# Shaping a minibinder against a hydratase

Let us begin with a methionine. It sits in a loop of our target, 2-hydroxyhexa-2,4-dienoate hydratase from Pandoraea, and our 65-residue starting minibinder was modelled around it. All structures and outcomes here are computational predictions, not experimental measurements.

The target: MFETPTVESLAQLLADTRRGDTPIASPAPALLPVDFDAAYAVQLRTLDLLGETIAAWKVGAKTPMDLPNCAPIPASVVSDAGCTLALGDFFRPGLELEIAFRLARDIKPGIYDEREALMFVGETLVTIEITDSRFATSGLDSRFTLADLQNNGALVIGSGRAYDASLDYLTPKLTFSLDGVNIAPADTGFNTGGDPRTLLTWLVNHNGKRGITMHAGAVITCGSCLGMLPARGAGVLRGTIDGIGEASVTLK

The starting binder: MMSERNLRARLAYFILRARRRGDEEALELLLRAKEEGDLDLMSMVVELMMEEARNDGDDDDDFYY

Co-folded model of the target and the binder:
């Protein structure tokens, strides 16, 4: 399938912006994807233009009542816990702590209920997502944000454990600190998109409808358990999610 | 027909929303429903909050996830 000119143009702009030092000040209105399918096409075309492979996926929703969305996460921005990331490499970095799943098996395109989708999961693990935006301004139409890999900047893969259905996926107890100082908001530990397992199932079926095989070893990160905290300074960022594991990254 | 997990996810969302907006009356009601663990009470409170959210429109926040 050939991409439409708008999809190609926005994907090229986003790819160029990811390679460069200047965010997009004001995207031309004509670049707005015509619908969410077009925004999803921009995501994939952007990675192709960058020569990227997909190492992870993000999935989430604004509320538990809303239709989820997703984005692929390029392999070049996925790192193991204990790594160092430079805040200056991002236009507008934010910090998120998430529950993620690692696939034990390939998931071929198909239609799966939640029980079936979870059978592909080997591990539950903790991730830190560094959000970013290729646009200089906020409040843009969500189709621009979705096209921009849903504000992904980087993903840090932490530790985990074998999948266990008995864990608290809805309101997990967590910690989040910078240089040992708590930065987690009060009464945190809630994913705005709802249960990560429901979000995973949606992603599996969404990708199946698009003809995408999700491969063994891929990580699916299911949205923040504490919202997004703007990155304000350097330090060792560390997060834990009780019963699951921990993740850390040095921010410089 | 909403599953317990879906209902609890919505309850948690509205608790967060009430805190962010400083809506102490909504927060008290939501926290009481959570503490009691009564699914019928939770359902009634969540339905009330959904109706109020429709009347107020969307939050002015940019939720990241």
């Amino acid at each position: 399938m050939f991409e439409t000119p708008t999809v190609e143009s926005l994907a090229q702009l986003l790819a160029d912006t990811r390679r460069g030092d200047t965010p997009i000040a004001s995207p031309a209105p004509a670049l707005l994807p015509v619908d969410f399918d077009a925004a999803y096409a921009v995501q994939l075309r952007t990675l192709d233009l960058l020569g990227e492979t997909i190492a992870a996926w993000k999935v989430g929703a604004k509320t538990p009542m809303d239709l989820p969305n997703c984005a692929p996460i390029p392999a070049s921005v996925v790192s193991d816990a204990g790594c160092t990331l430079a805040l200056g490499d991002f236009f507008r970095p934010g910090l998120e702590l998430e529950i993620a799943f690692r696939l034990a098996r390939d998931i071929k395109p198909g239609i799966y209920d939640e029980r079936e989708a979870l059978m592909f999961v080997g591990e539950t693990l903790v991730t830190i997502e560094i959000t970013d935006s290729r646009f200089a301004t906020s409040g843009l139409d969500s189709r621009f944000t979705l096209a921009d890999l849903q504000n992904n900047g980087a993903l840090v893969i932490g530790s985990g454990r074998a999948y266990d259905a008995s864990l608290d996926y809805l309101t997990p107890k967590l910690t989040f600190s910078l240089d040992g100082v708590n930065i987690a908001p009060a009464d945190t530990g809630f994913n705005t998109g709802g249960d990560p397992r429901t979000l995973l199932t949606w992603l599996v079926n969404h990708n199946g409808k698009r003809g995408i095989t999700m491969h063994a070893g891929a990580v699916i990160t299911c949205g923040s358990c504490l919202g997004m905290l703007p990155a304000r300074g350097a330090g060792v960022l560390r997060g834990t999610i009780d019963g699951i594991g921990e993740a850390s990254v040095t921010l410089k | 027909m909403m599953s317990e997990r879906n209902l609890r996810a919505r309850l948690a969302y509205f608790i967060l929303r009430a805190r962010r907006r400083g809506d102490e009356e909504a927060l008290e009601l939501l926290l009481r429903a959570k503490e009691e663990g009564d699914l019928d009470l939770m359902s009634m409170v969540v339905e009330l909050m959904m109706e109020e959210a429709r009347n107020d429109g969307d939050d002015d926040d940019d939720f990241y996830y």

The methionine was the target's Met65. The binder's first helix lay across it and reached the target's Phe190, and its third helix also touched the methionine, while its tail lay near the target's Gly60 and Gln150. A script chose the mutations, making each design from the running best.

## L16H

Leu16, in the binder's first helix, rested against the target's Phe190. With histidine there, the modelled interaction got stronger, and L16H entered the running best.

His16 kept the Phe190 contact, and also packed against and hydrogen-bonded to the target's Asp187. A flat ring with polar nitrogens plausibly suited a spot between an aromatic and an acid.

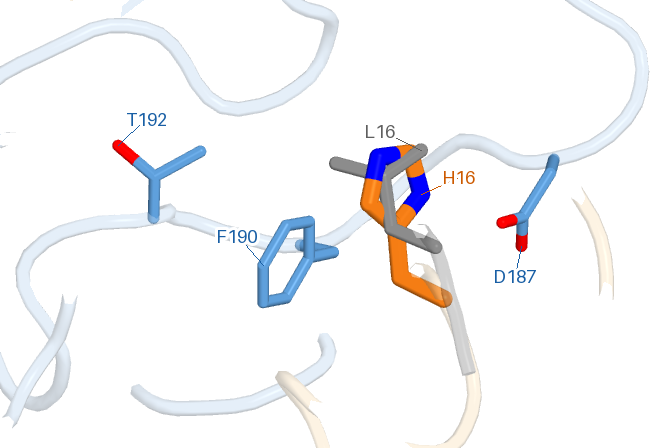
L16H beside the target's Asp187, Phe190 and Thr192, with the old side chain gray, the new one orange and target residues blue. The close-ups each come from a single predicted structure, whose polar contacts are dashed; the text follows the consensus of the predictions, so the two can differ.

## Y13Q

The binder's Tyr13, one turn earlier, lay against the target's Thr63, Pro64, Met65 and Phe190. The calculation heavily disfavored glutamine in its place, so tyrosine stayed.

No reliable binding arrangement emerged. The broad ring had bridged separate target loops, which a slimmer, polar side chain probably could not do.

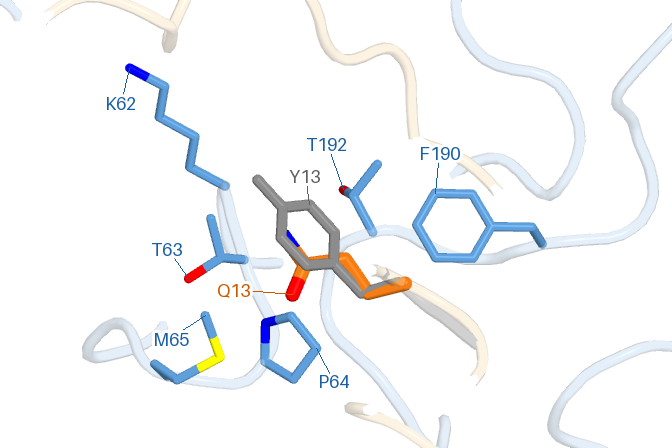
Y13Q, laid onto the earlier pose, with the target's Lys62, Thr63, Pro64, Met65, Phe190 and Thr192.

## R8F, Y13N and D58A

Here the binder's Tyr13 changed along with Arg8, which grazed the target's Leu170, and Asp58, a loop residue that brushed the target's Lys62. This design came out far behind in the prediction and was dropped.

The model could not place it with confidence. Losing the tyrosine ring might have been enough, given Y13Q, but these mutations were not separated.

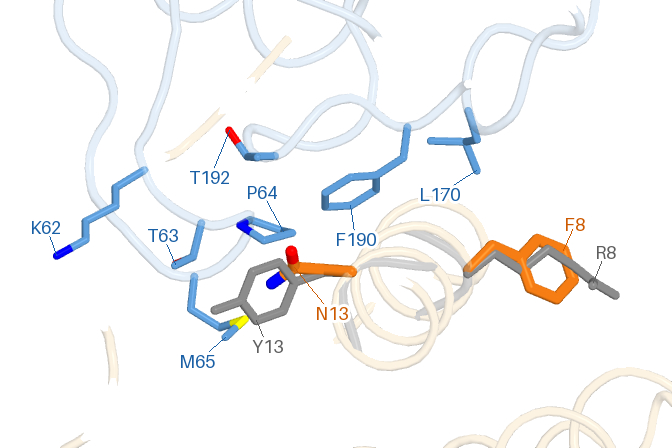
Y13N and R8F, laid onto the earlier pose, with the target's Lys62, Thr63, Pro64, Met65, Leu170, Phe190 and Thr192.

## H16R

Next came the binder's His16, with its packing on the target's Phe190 and hydrogen bond to Asp187. Arginine made the modelled interaction weaker, and histidine remained.

Yet Arg16 packed on both target residues, formed a salt bridge with Asp187 and hydrogen-bonded to its backbone. The contacts alone did not explain the loss. Perhaps ordering a long, charged side chain and stripping away its water cost more than the bridge returned.

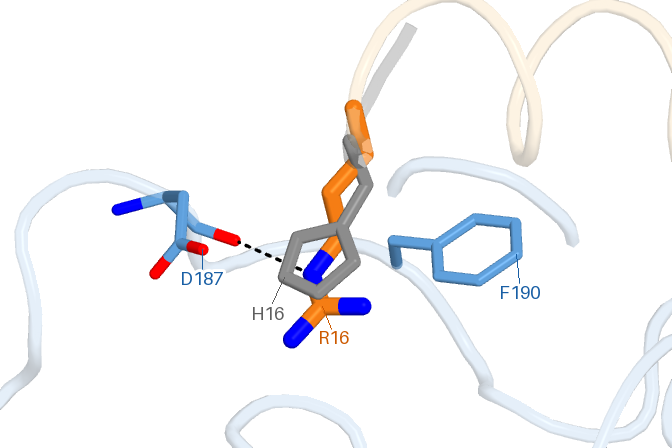
H16R with the target's Asp187 and Phe190.

## R10K, F14I and H16I

In the binder's first helix, Arg10 lay on the target's Pro64 and Met65, Phe14 on Met65, and His16 on Asp187 and Phe190. Replacing them together was strongly disfavored by the calculation, and the running best stood.

There was no dependable pose to inspect. Each mutation removed a flat group, and isoleucine cannot hydrogen-bond through its side chain, but we could not assign the blame.

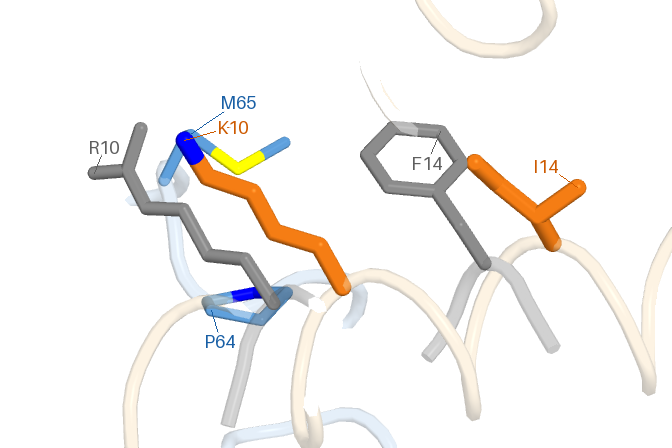
R10K and F14I with the target's Pro64 and Met65.

## Y64F

Out in the binder's tail, Tyr64 touched the target's Thr131, Asn151 and Met228. Removing its hydroxyl left the prediction essentially level, and the mutation was not kept.

Phe64 retained only the Met228 contact, suggesting that the others had contributed little.

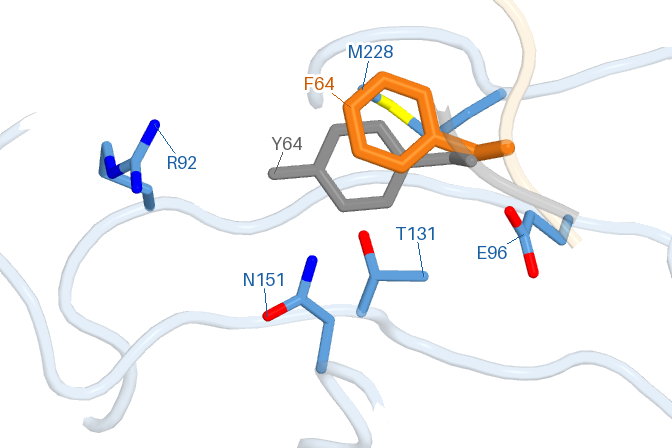
Y64F with the target's Arg92, Glu96, Thr131, Asn151 and Met228.

## A9R, Y64E and Y65F

This design changed the binder's Tyr64 together with Ala9, which sat against the target's Gly194, and Tyr65. That last residue packed along the target's Gly60, Ala61, Lys62 and Asn69, and hydrogen-bonded to Asn69 and Gln150. The combination fell far behind in the prediction and went no further.

No trustworthy complex was found. Arginine may have crowded the alanine's space, or the tail may have missed one tyrosine's ring or the other's hydroxyl.

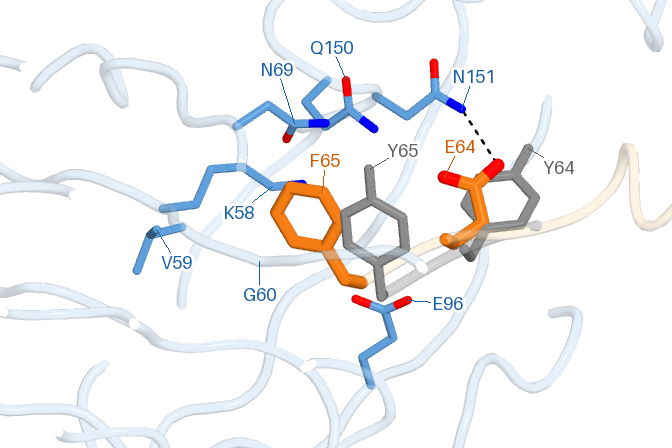
Y65F and Y64E with the target's Lys58, Val59, Gly60, Asn69, Glu96, Gln150 and Asn151.

## D60G

Asp60, in the binder's acidic tail, had no lasting contact with the target. Glycine made no appreciable difference to the calculation, so the running best was unchanged.

The new glycine just reached the target's Lys62, while the binder's Tyr13 lost its contact with Phe190. The aspartate itself seemed to matter little.

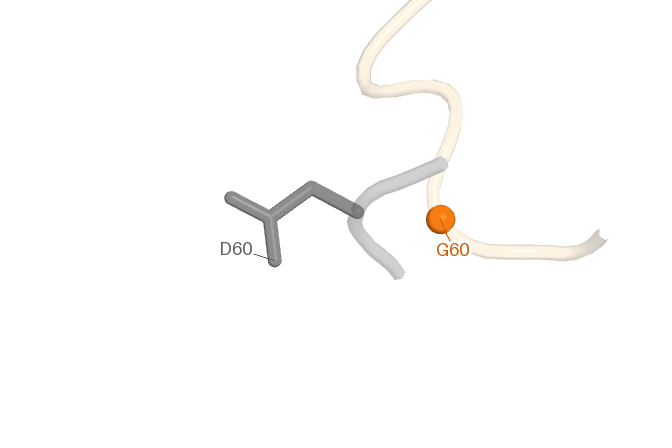
D60G, with no target residue near enough to be drawn.

## A12Q

Back in the binder's first helix, Ala12 only skimmed the target's Thr171 and Phe190. Glutamine came out ahead in the prediction and joined His16 in the running best.

Gln12 packed against the target's Leu170, Thr171 and Phe190, probably filling space that alanine had left open. Elsewhere, the binder's Arg5 gained packing on the target's Glu114 and lost a hydrogen bond to Thr198.

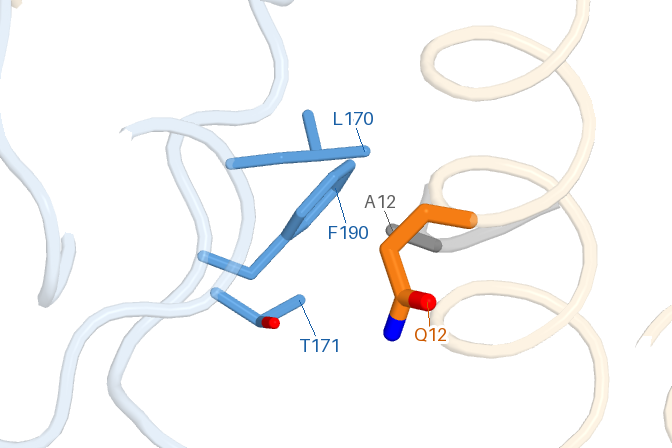
A12Q with the target's Leu170, Thr171 and Phe190.

## R5K, Y64N and Y65P

The binder's Arg5 formed salt bridges with the target's Glu114 and Asp195, close to the like-charged Arg197. In the tail, Tyr64 rested on the target's Met228, and Tyr65 packed around the target's Gly60 with hydrogen bonds to Lys58, Asn69 and Gln150. When all three changed, the modelled interaction got weaker, and none was retained.

Lys5 kept only the Glu114 bridge and still lay near Arg197. Asn64 hardly reached Gln150 and Asn151, and Pro65 packed on Gly60 alone. Losses at either end of the binder could have been responsible.

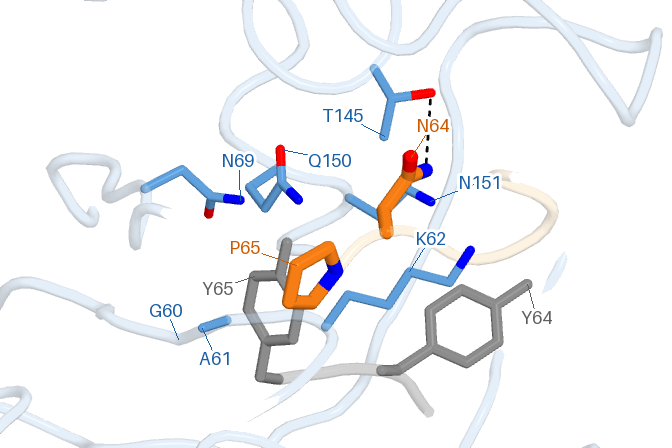
Y65P and Y64N, with the old binder laid onto the new pose, beside the target's Gly60, Ala61, Lys62, Asn69, Thr145, Gln150 and Asn151.

## F14L

The binder's Phe14 touched just the target's Met65. Leucine in its place was sharply disfavored by the calculation, so phenylalanine stayed.

Leu14 made no persistent contact, and Arg5 lost its packing on Glu114. Methionine sulfur associates well with aromatic rings, and leucine probably lacked both the reach and the flat face.

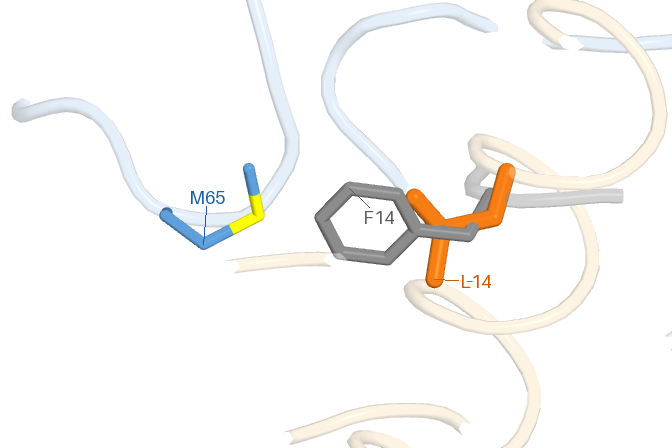
F14L with the target's Met65.

## R10M

Arg10 of the binder lay along the target's Pro64 and Met65. With methionine, the design came out behind in the prediction and was set aside.

Met10 touched the same residues, although Arg5 again lost its packing on Glu114. The local contacts offered no clear reason, but arginine's flat, charged tip may have mattered.

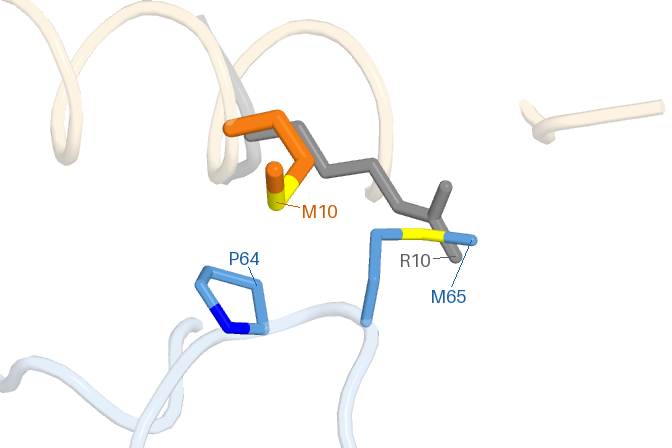
R10M with the target's Pro64 and Met65.

## Y64F

In the running best that now carried Gln12, the binder's Tyr64 packed only on the target's Met228. Swapping it for phenylalanine left the modelled interaction much as it was, and the mutation was not adopted.

Phe64 held the same contact, so the hydroxyl again appeared dispensable.

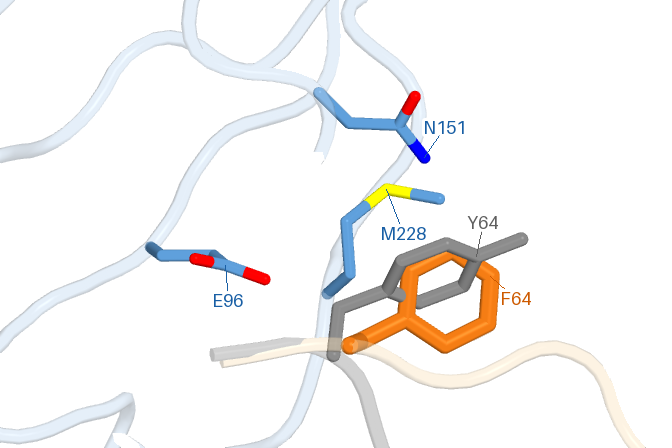
Y64F with the target's Glu96, Asn151 and Met228.

## R5L, D60G and Y64F

This design replaced the binder's Arg5, which bridged to the target's Glu114 and Asp195 beside Arg197, along with the uninvolved Asp60 and with Tyr64 on Met228. The calculation favored it, and all three mutations entered the running best.

Leu5 packed against Glu114 and Arg197. The binder's Gly60 grazed Lys62, and Phe64 lightly touched the target's Glu96, Gly227 and Met228. Meanwhile, Gln12 lost Leu170, and the binder's Arg19 lost its salt bridge to Asp187. Since the tail mutations had each been neutral earlier, relieving repulsion with Arg197 was a plausible explanation, but R5L was never tested alone.

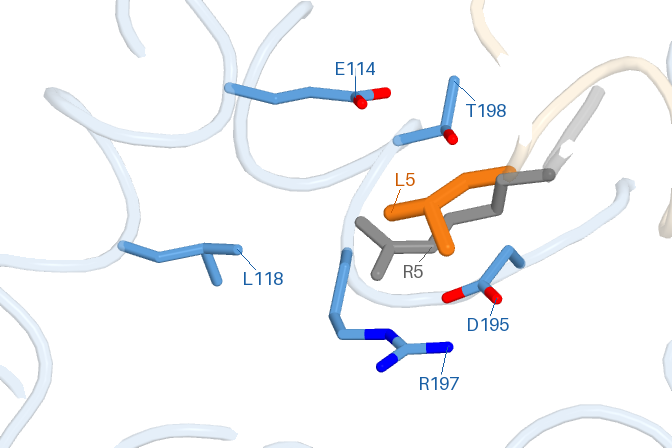
R5L with the target's Glu114, Leu118, Asp195, Arg197 and Thr198.

## F14L

On this new background, the binder's Phe14 still rested on the target's Met65. Changing it to leucine made the modelled interaction weaker, though less drastically than before, and phenylalanine was kept.

Leu14 again found no stable contact, supporting the idea that the ring was needed to reach Met65.

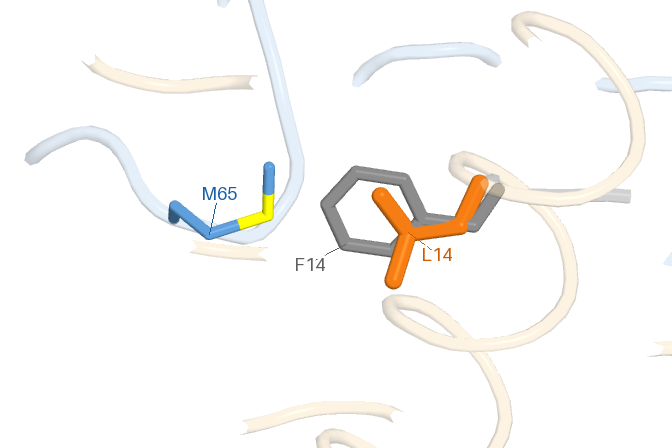
F14L with the target's Met65.

## What this target wants

The best design overall carried R5L, A12Q, L16H, D60G and Y64F. It came out far ahead of the start in the prediction, with a confidently modelled interface.

Its sequence: MMSELNLRARLQYFIHRARRRGDEEALELLLRAKEEGDLDLMSMVVELMMEEARNDGDDGDDFFY

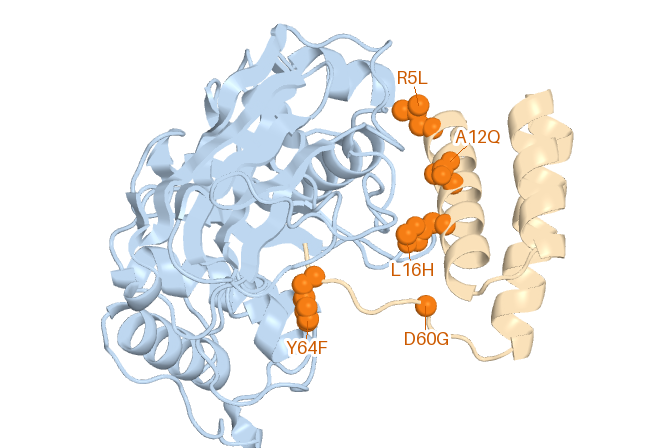
The final complex, with the target pale blue, the binder pale orange and side chains that differ from the start as orange spheres.

The predictions favored a helix laid across the target's Pro64 and Met65, with aromatic rings at binder positions 13 and 14 and arginine at 10. The binder's Ala9 and Met50 completed that patch. Beside the target's Phe190, the predictions favored medium-sized polar side chains that could also pack: glutamine at 12 and histidine at 16, although the histidine's bond to Asp187 was absent from the final model.

With less certainty, they favored an uncharged residue at binder position 5, facing the target's Arg197, and Tyr65 anchoring the tail near the target's Gly60 and Asn69. Both were changed only in combinations. Binder position 60 tolerated glycine, and position 64 accepted tyrosine or phenylalanine.

Above all, the predictions argued against removing the rings around the target's methionine, and against assuming that an added salt bridge would improve a design.